The binder covered a patch of the ESX secretion-associated protein EspG, from Pseudonocardiaceae, where two helices and their adjoining loops came together. One helix ended in a run of aromatic side chains, the other presented a mix of greasy and polar ones, and a nearby loop carried an aspartate.

Target sequence: MTLGAVHTDPVEISALEFDVLWEHFYGVDQMPLVLKVPSPGRTDEERKRIVRSVWDGLTRRGLGTPGDPHPHLLRLLNLLRRPDREIDGRLWLGGELRLLAAATADEAVLAMLWVGP

The binder was a nanobody of 118 residues, starting from this sequence: EVQLVESGGGLVQAGGSLRLSCAASGSTSNPIQSRWYRQAPGKQRELVASITIAGNTNYVDSVKGRFTISRDNAENTLYLQMNSLKPEDTAVYYCWDLLPTGGGREYWGQGTQVTVSS

Folding the sequences together gives this model.
């Protein structure tokens, strides 16, 4: 998943990273339908291993520390949570590409989720 | 205008306790995340504890089991309960909020001094 806003560097995260970050910050709030990704982990123990692996990966990439993502990433996620205006779409480009453009006040984000064939 | 104001700092003997408060004024929104940072003289500012809008918490290893972060959303106030204080906890403590306005706006408090004597 690629997240980009005007005048900021784009951020790339996996579908699994998006799932874990969304649960961590927003809990029971629904993901945007177009960006909805699987939430793996059948048991509590399996889920804990996945969550730890996601945070370790984000830390290695300089996108935060465990439990505390970089504020830039968190701001991009917040624009997807409850935007005032949004446009979504699905394109077929040799595989499925899902798009969400979301805006609140004078801030906007474009999320691109490559699902594949 | 949003303002964050820390209170509850002071001088305490080692092994003692303090409770820091950070009151937010001018905001009606719950923060996406709140954090406590600290900065000792001659050192870089470090993250101490955090709490998300969903209530998930995190701590730096050196304070785990001694410090507890919490938030009263009705009073718009962030807390840090500091128990079993050590001289190495001596620092200026800052609160930080990321509010959901416009995707996210960061606000910092002015800081409160915590001094732990031997």

All structures and binding effects described here were computed, and none was measured. Residues are numbered sequentially along each chain, without an antibody numbering scheme.

In the starting model, the binder's CDR2 lay against target His24 and Phe25, CDR1 and CDR2 both hydrogen-bonded to target Asp68, and CDR3 covered the target helix bearing Pro71, Leu74, Arg75 and Asn78. Each candidate was made from the best design so far, called the parent sequence, and compared with it.

## Candidate 1: Q33N

Q33N on the binder brought predicted binding down. In CDR1, Gln33 had rested against target Phe25 and Leu74 and hydrogen-bonded to Asp68. Asparagine carries the same amide on a shorter arm and may have fallen short here, but the complex could not be modelled reliably enough to tell.

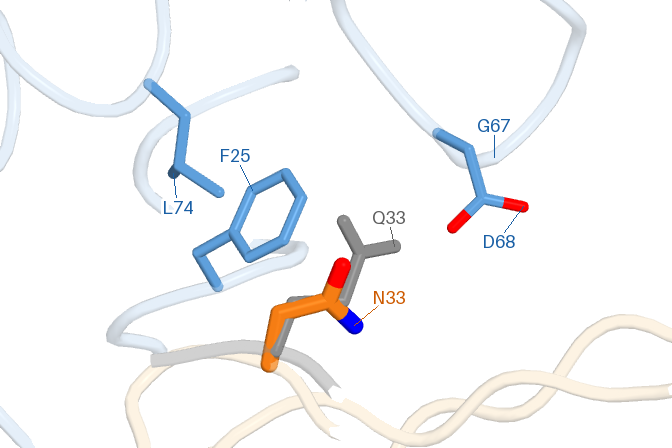
Q33N beside target Phe25, Gly67, Asp68 and Leu74, with the old side chain gray, the new one orange and target residues blue. These views use one predicted model apiece and draw its polar contacts as dashes; the discussion ignores those that don't recur across predictions.

## Candidate 2: P100A

When P100A went into the binder, predicted affinity rose. Proline and alanine both made a backbone hydrogen bond from CDR3 to target Asn78. Elsewhere, binder Arg35 gained a salt bridge with target Asp68 and binder Gln33 bonded to the backbone of target Gly67, while binder Gly103 let go of target Asn78. Removing the rigid ring may have let the interface resettle. This became the parent sequence.

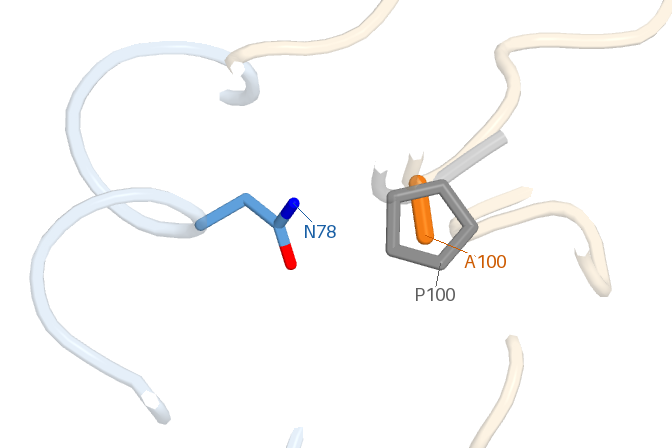
P100A beside target Asn78.

## Candidate 3: L98F

L98F rendered the binder more potent in the prediction. Leu98 in CDR3 had touched target Pro71, Leu74 and Arg75, and phenylalanine exchanged Pro71 for Asn78. Binder Gly103 recovered its bond to target Asn78, although binder Ile32 and Ala100 lost contacts with that helix. The broad ring probably covered the helix face better, and the change was carried forward.

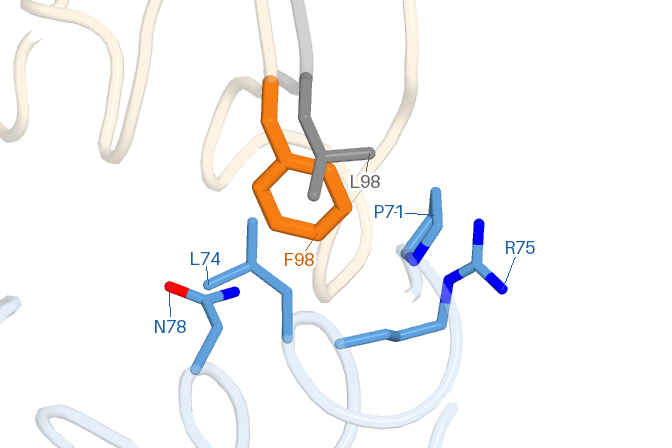
L98F with target Pro71, Leu74, Arg75 and Asn78.

## Candidate 4: G104D and R105I

G104D with R105I seemed to hurt predicted binding badly. In CDR3, the backbone of Gly104 had hydrogen-bonded to target Arg75, whereas aspartate found no lasting partner. Binder Ile105 leaned on target Arg75, which the old arginine had only grazed, but binder Phe98 and Gly103 both lost target Asn78. The pair alone could not show which change was responsible.

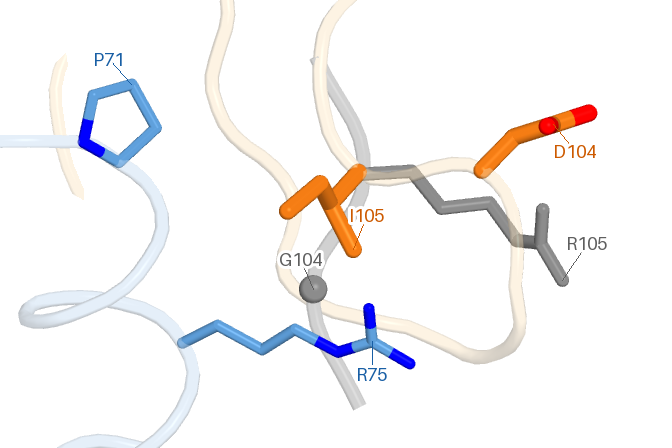
G104D and R105I near target Pro71 and Arg75, with the old binder laid onto the new pose.

## Candidate 5: A100H and G104Q

For A100H with G104Q, the computed call was greatly weakened binding. Binder Ala100 had only brushed target Asn78, while binder Gly104 had bonded to target Arg75. Two larger side chains may have crowded CDR3, though no dependable arrangement of the complex emerged to confirm it.

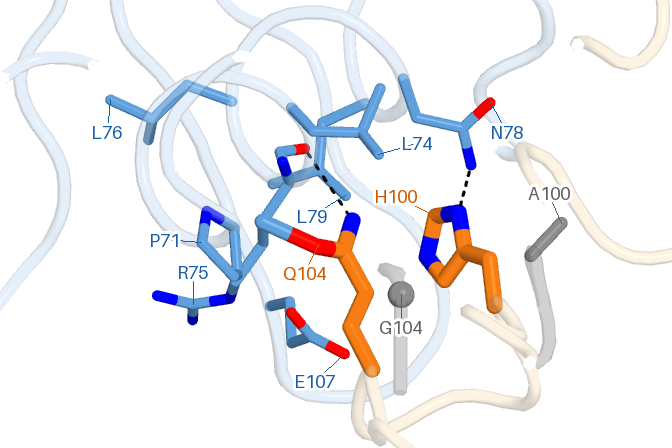
A100H and G104Q near target residues including Arg75, Asn78 and Leu79.

## Candidate 6: E106M

Checked in silico, E106M looked like a downgrade. Glutamate and methionine at this CDR3 position both lay against target Pro71, so the contacts did not explain the drop. Losing a negative charge near target Arg75, its salt-bridge partner in the starting design, was one possible cause.

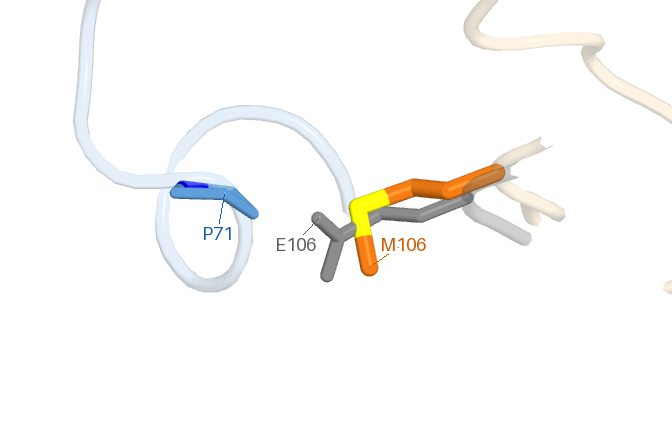
E106M beside target Pro71.

## Candidate 7: F98N

F98N on the binder sent predicted binding sharply down. The ring had spanned target Leu74, Arg75 and Asn78, and with asparagine the binder could not be placed with confidence. A small polar amide was probably a poor substitute for that broad hydrophobic surface.

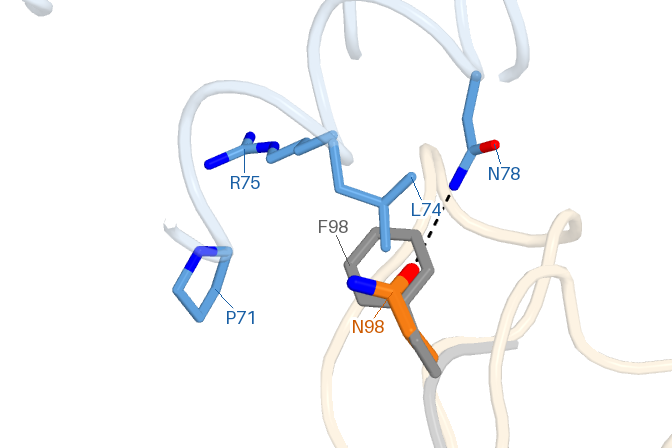
F98N with target Pro71, Leu74, Arg75 and Asn78.

## Candidate 8: N56H and G104K

With N56H and G104K in the binder, modelled affinity fell steeply. In CDR2, Asn56 had hydrogen-bonded to the backbone of target His24, while histidine merely rested against that residue. In CDR3, Lys104 lost the glycine's bond to target Arg75, and Gly103 lost its bond to target Asn78. New contacts, including a salt bridge from binder Arg105 to target Glu107, evidently did not compensate.

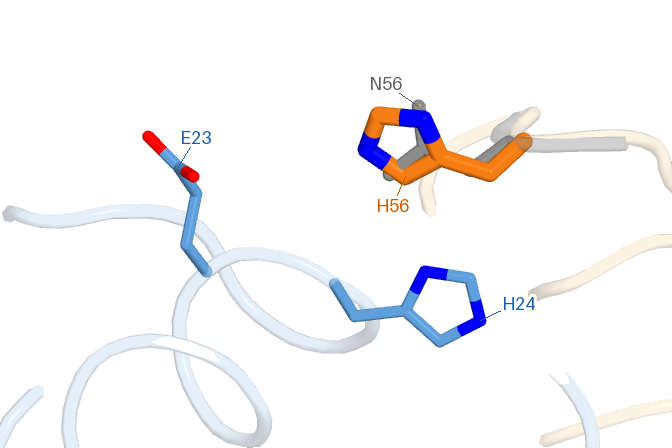
N56H beside target Glu23 and His24.

## Candidate 9: S50N

S50N rendered the binder far less potent in the calculation. The small hydroxyl of Ser50 in CDR2 had hydrogen-bonded to target Asp68. Asparagine can also donate hydrogen bonds, so its extra bulk was a plausible culprit, but there was no trustworthy model of its contacts.

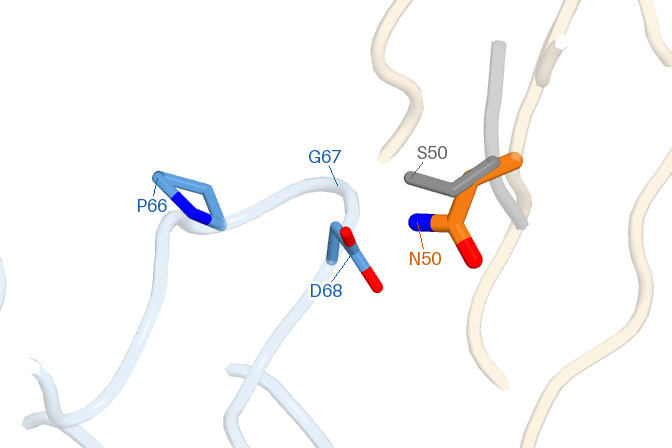
S50N with target Pro66, Gly67 and Asp68.

## Candidate 10: T52Y and G103V

T52Y with G103V appeared to do heavy damage to predicted binding. Thr52 in CDR2 had nestled against target His24 and Phe25 and bonded to the His24 backbone, while Gly103 in CDR3 had bonded to target Asn78. Either larger residue could have disrupted a close fit, and the binder's new position remained uncertain.

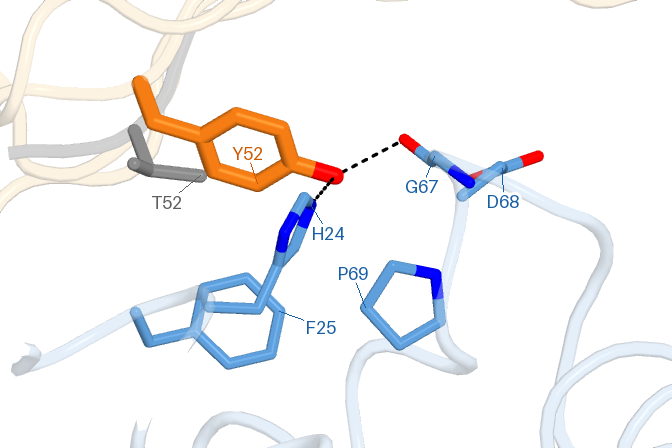
T52Y with target His24, Phe25, Gly67, Asp68 and Pro69.

## Candidate 11: G104S

For G104S, the prediction was much weaker binding than the parent sequence. Serine touched target Arg75 but lost the glycine's backbone bond to it, and binder Phe98 and Gly103 parted from target Asn78. Here position 104 changed alone, and even a small side chain was costly. The loop probably needed a backbone shape or close approach that glycine allows most easily.

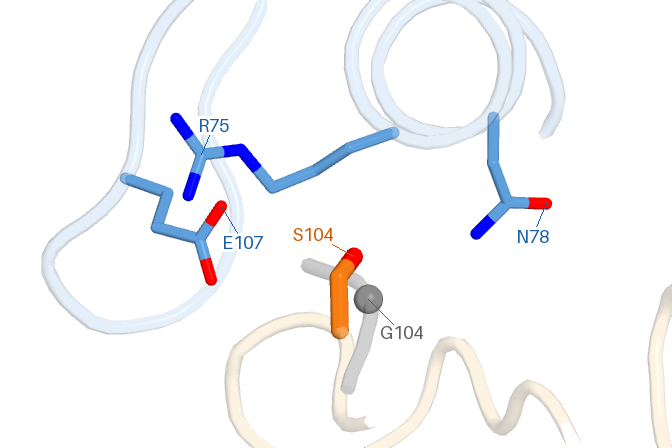
G104S with target Arg75, Asn78 and Glu107.

## Candidate 12: Q33M

In silico, Q33M looked like a major downgrade. Binder Gln33 had hydrogen-bonded to target Asp68 and the Gly67 backbone. Methionine kept the contact with target Phe25 but made neither bond, and setting a nonpolar side chain against the target's charged Asp68 may have added to the cost.

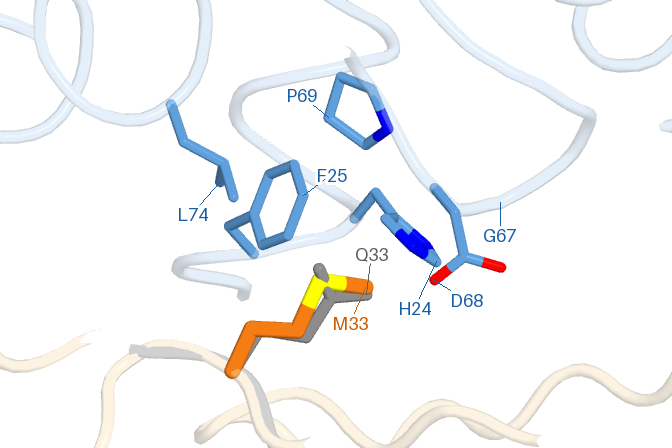
Q33M among target residues including Phe25, Gly67 and Asp68.

## Candidate 13: Q33N and A100P

Q33N and A100P on the binder moved predicted binding up, and the pair entered the parent sequence. Binder Asn33 sat against target Phe25 and Leu74, giving up the glutamine's bonds to Gly67 and Asp68. The restored Pro100, like alanine, only skimmed target Asn78. Binder Ser50 and Asn58 also released target Asp68, but framework Tyr37 gained a hydrogen bond to it, and binder Arg35 settled against target Pro69.

This sequence differed from candidate 1 only in having phenylalanine at position 98. Asn33 with Pro100 thus fared poorly alongside Leu98 and well alongside Phe98, which suggested that the ring supported a different fit around the target loop.

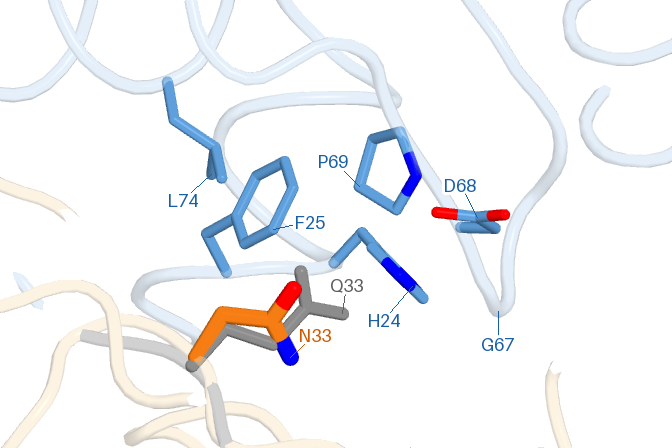
Q33N among target residues including Phe25, Asp68 and Leu74.

## Candidate 14: R35I and F98W

When R35I and F98W went in, expected affinity plunged. Arg35 in CDR1 had formed a salt bridge with target Asp68 and bonded to the Pro69 backbone, while binder Phe98 had covered target Leu74 and Arg75. Neither replacement kept a stable contact, and the binder shifted. The lost charge, the oversized ring or both could have been responsible.

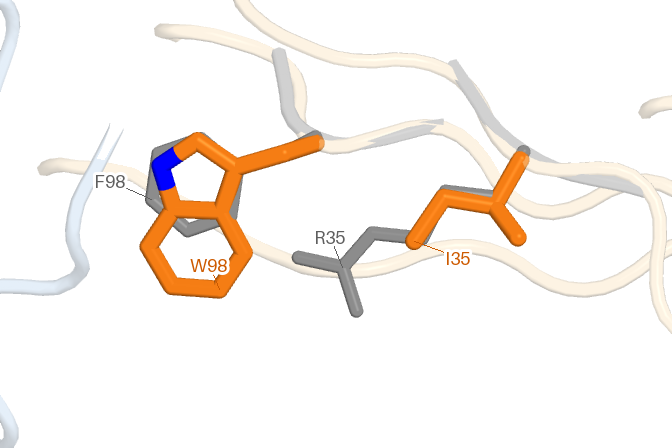
R35I and F98W, with the old binder laid onto the new pose and no target residues drawn.

## Candidate 15: F98V

F98V left the binder with far lower predicted potency. No convincing complex was found once the ring against target Leu74 and Arg75 was gone. Valine is hydrophobic but short and branched, so this position seemed to need reach as well as greasiness.

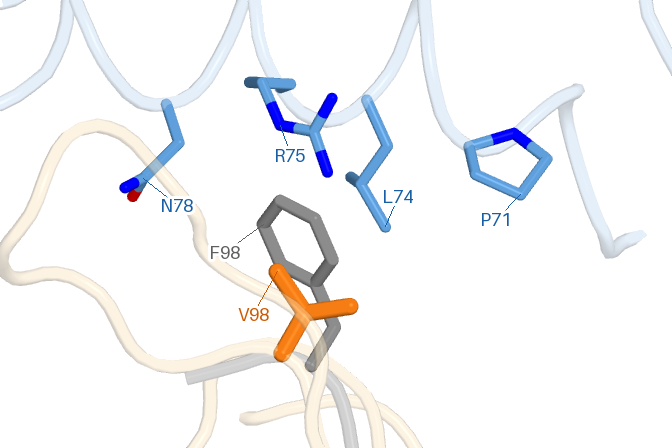
F98V with target Pro71, Leu74, Arg75 and Asn78.

## Candidate 16: S50G

S50G seemed to hurt computed binding. In this parent sequence, binder Ser50 hydrogen-bonded to the backbone of target Gly67. Glycine made only glancing contact with target Asp68, which regained binder Asn58 but lost binder Tyr37. Together with S50N, this suggested a site suited to a small hydroxyl.

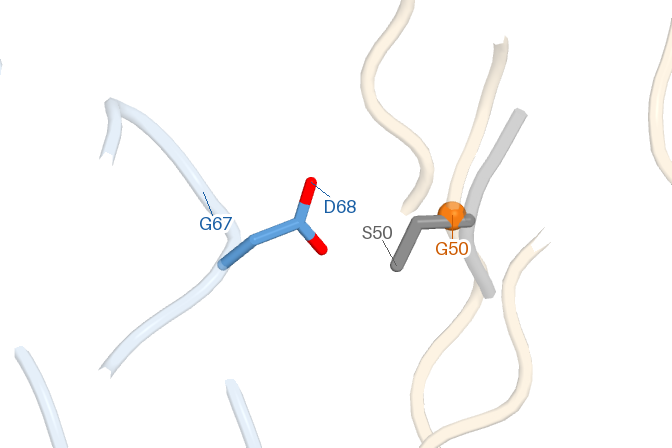
S50G beside target Gly67 and Asp68.

## Candidate 17: A54G

Checked in silico, A54G looked like a wash, and the parent sequence stayed as it was. Glycine in CDR2 lost the alanine's contact with target Tyr26 but kept the backbone-to-backbone hydrogen bond with target Phe25. The methyl group apparently added little.

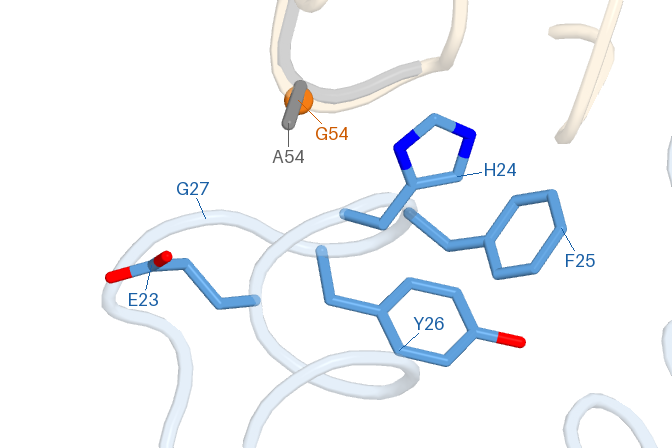
A54G near target residues including His24, Phe25 and Tyr26.

## What the target wants

The best design was candidate 13, predicted to bind far better than the start, with a confidently modelled interface. Because position 100 had returned to proline, its only net changes were Q33N and L98F.

Final sequence: EVQLVESGGGLVQAGGSLRLSCAASGSTSNPINSRWYRQAPGKQRELVASITIAGNTNYVDSVKGRFTISRDNAENTLYLQMNSLKPEDTAVYYCWDFLPTGGGREYWGQGTQVTVSS

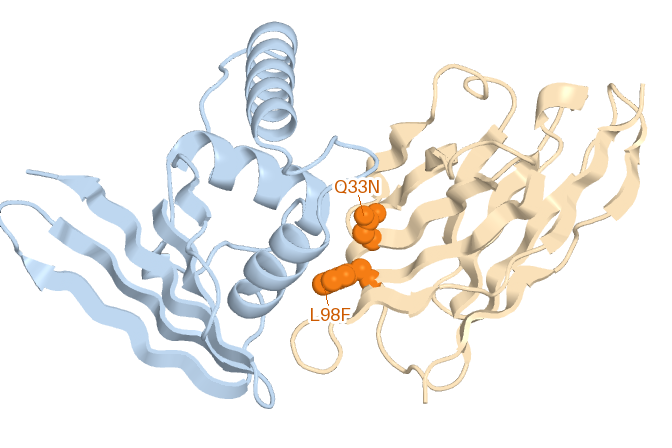
The final complex, with the target pale blue, the binder pale orange and side chains that differ from the start as orange spheres.

Against target Leu74 and Arg75, the predictions favored phenylalanine at binder position 98, ahead of leucine and far ahead of valine or asparagine. Nearby in CDR3, they favored glycine at 104 and glutamate over methionine at 106. Binder Gly103 bonded to target Asn78, though it was never changed alone.

Around target Gly67 and Asp68, the preferred model used polar partners from the binder: a positive charge at Arg35, a hydrogen bond from Tyr37 and a small hydroxyl at Ser50. Binder position 33 did best with an amide, with asparagine favored in the company of Phe98 and Pro100. Binder Thr52, Ala54 and Asn56 held the backbone of target His24 and Phe25, and position 54 tolerated glycine.

The predictions argued against adding a side chain at binder position 104, enlarging or removing the one at 50, or putting methionine at 33. Bulk at 52 and 103, tryptophan at 98 and the loss of Arg35 also fared badly, but each appeared only in a paired change, so those warnings were less certain.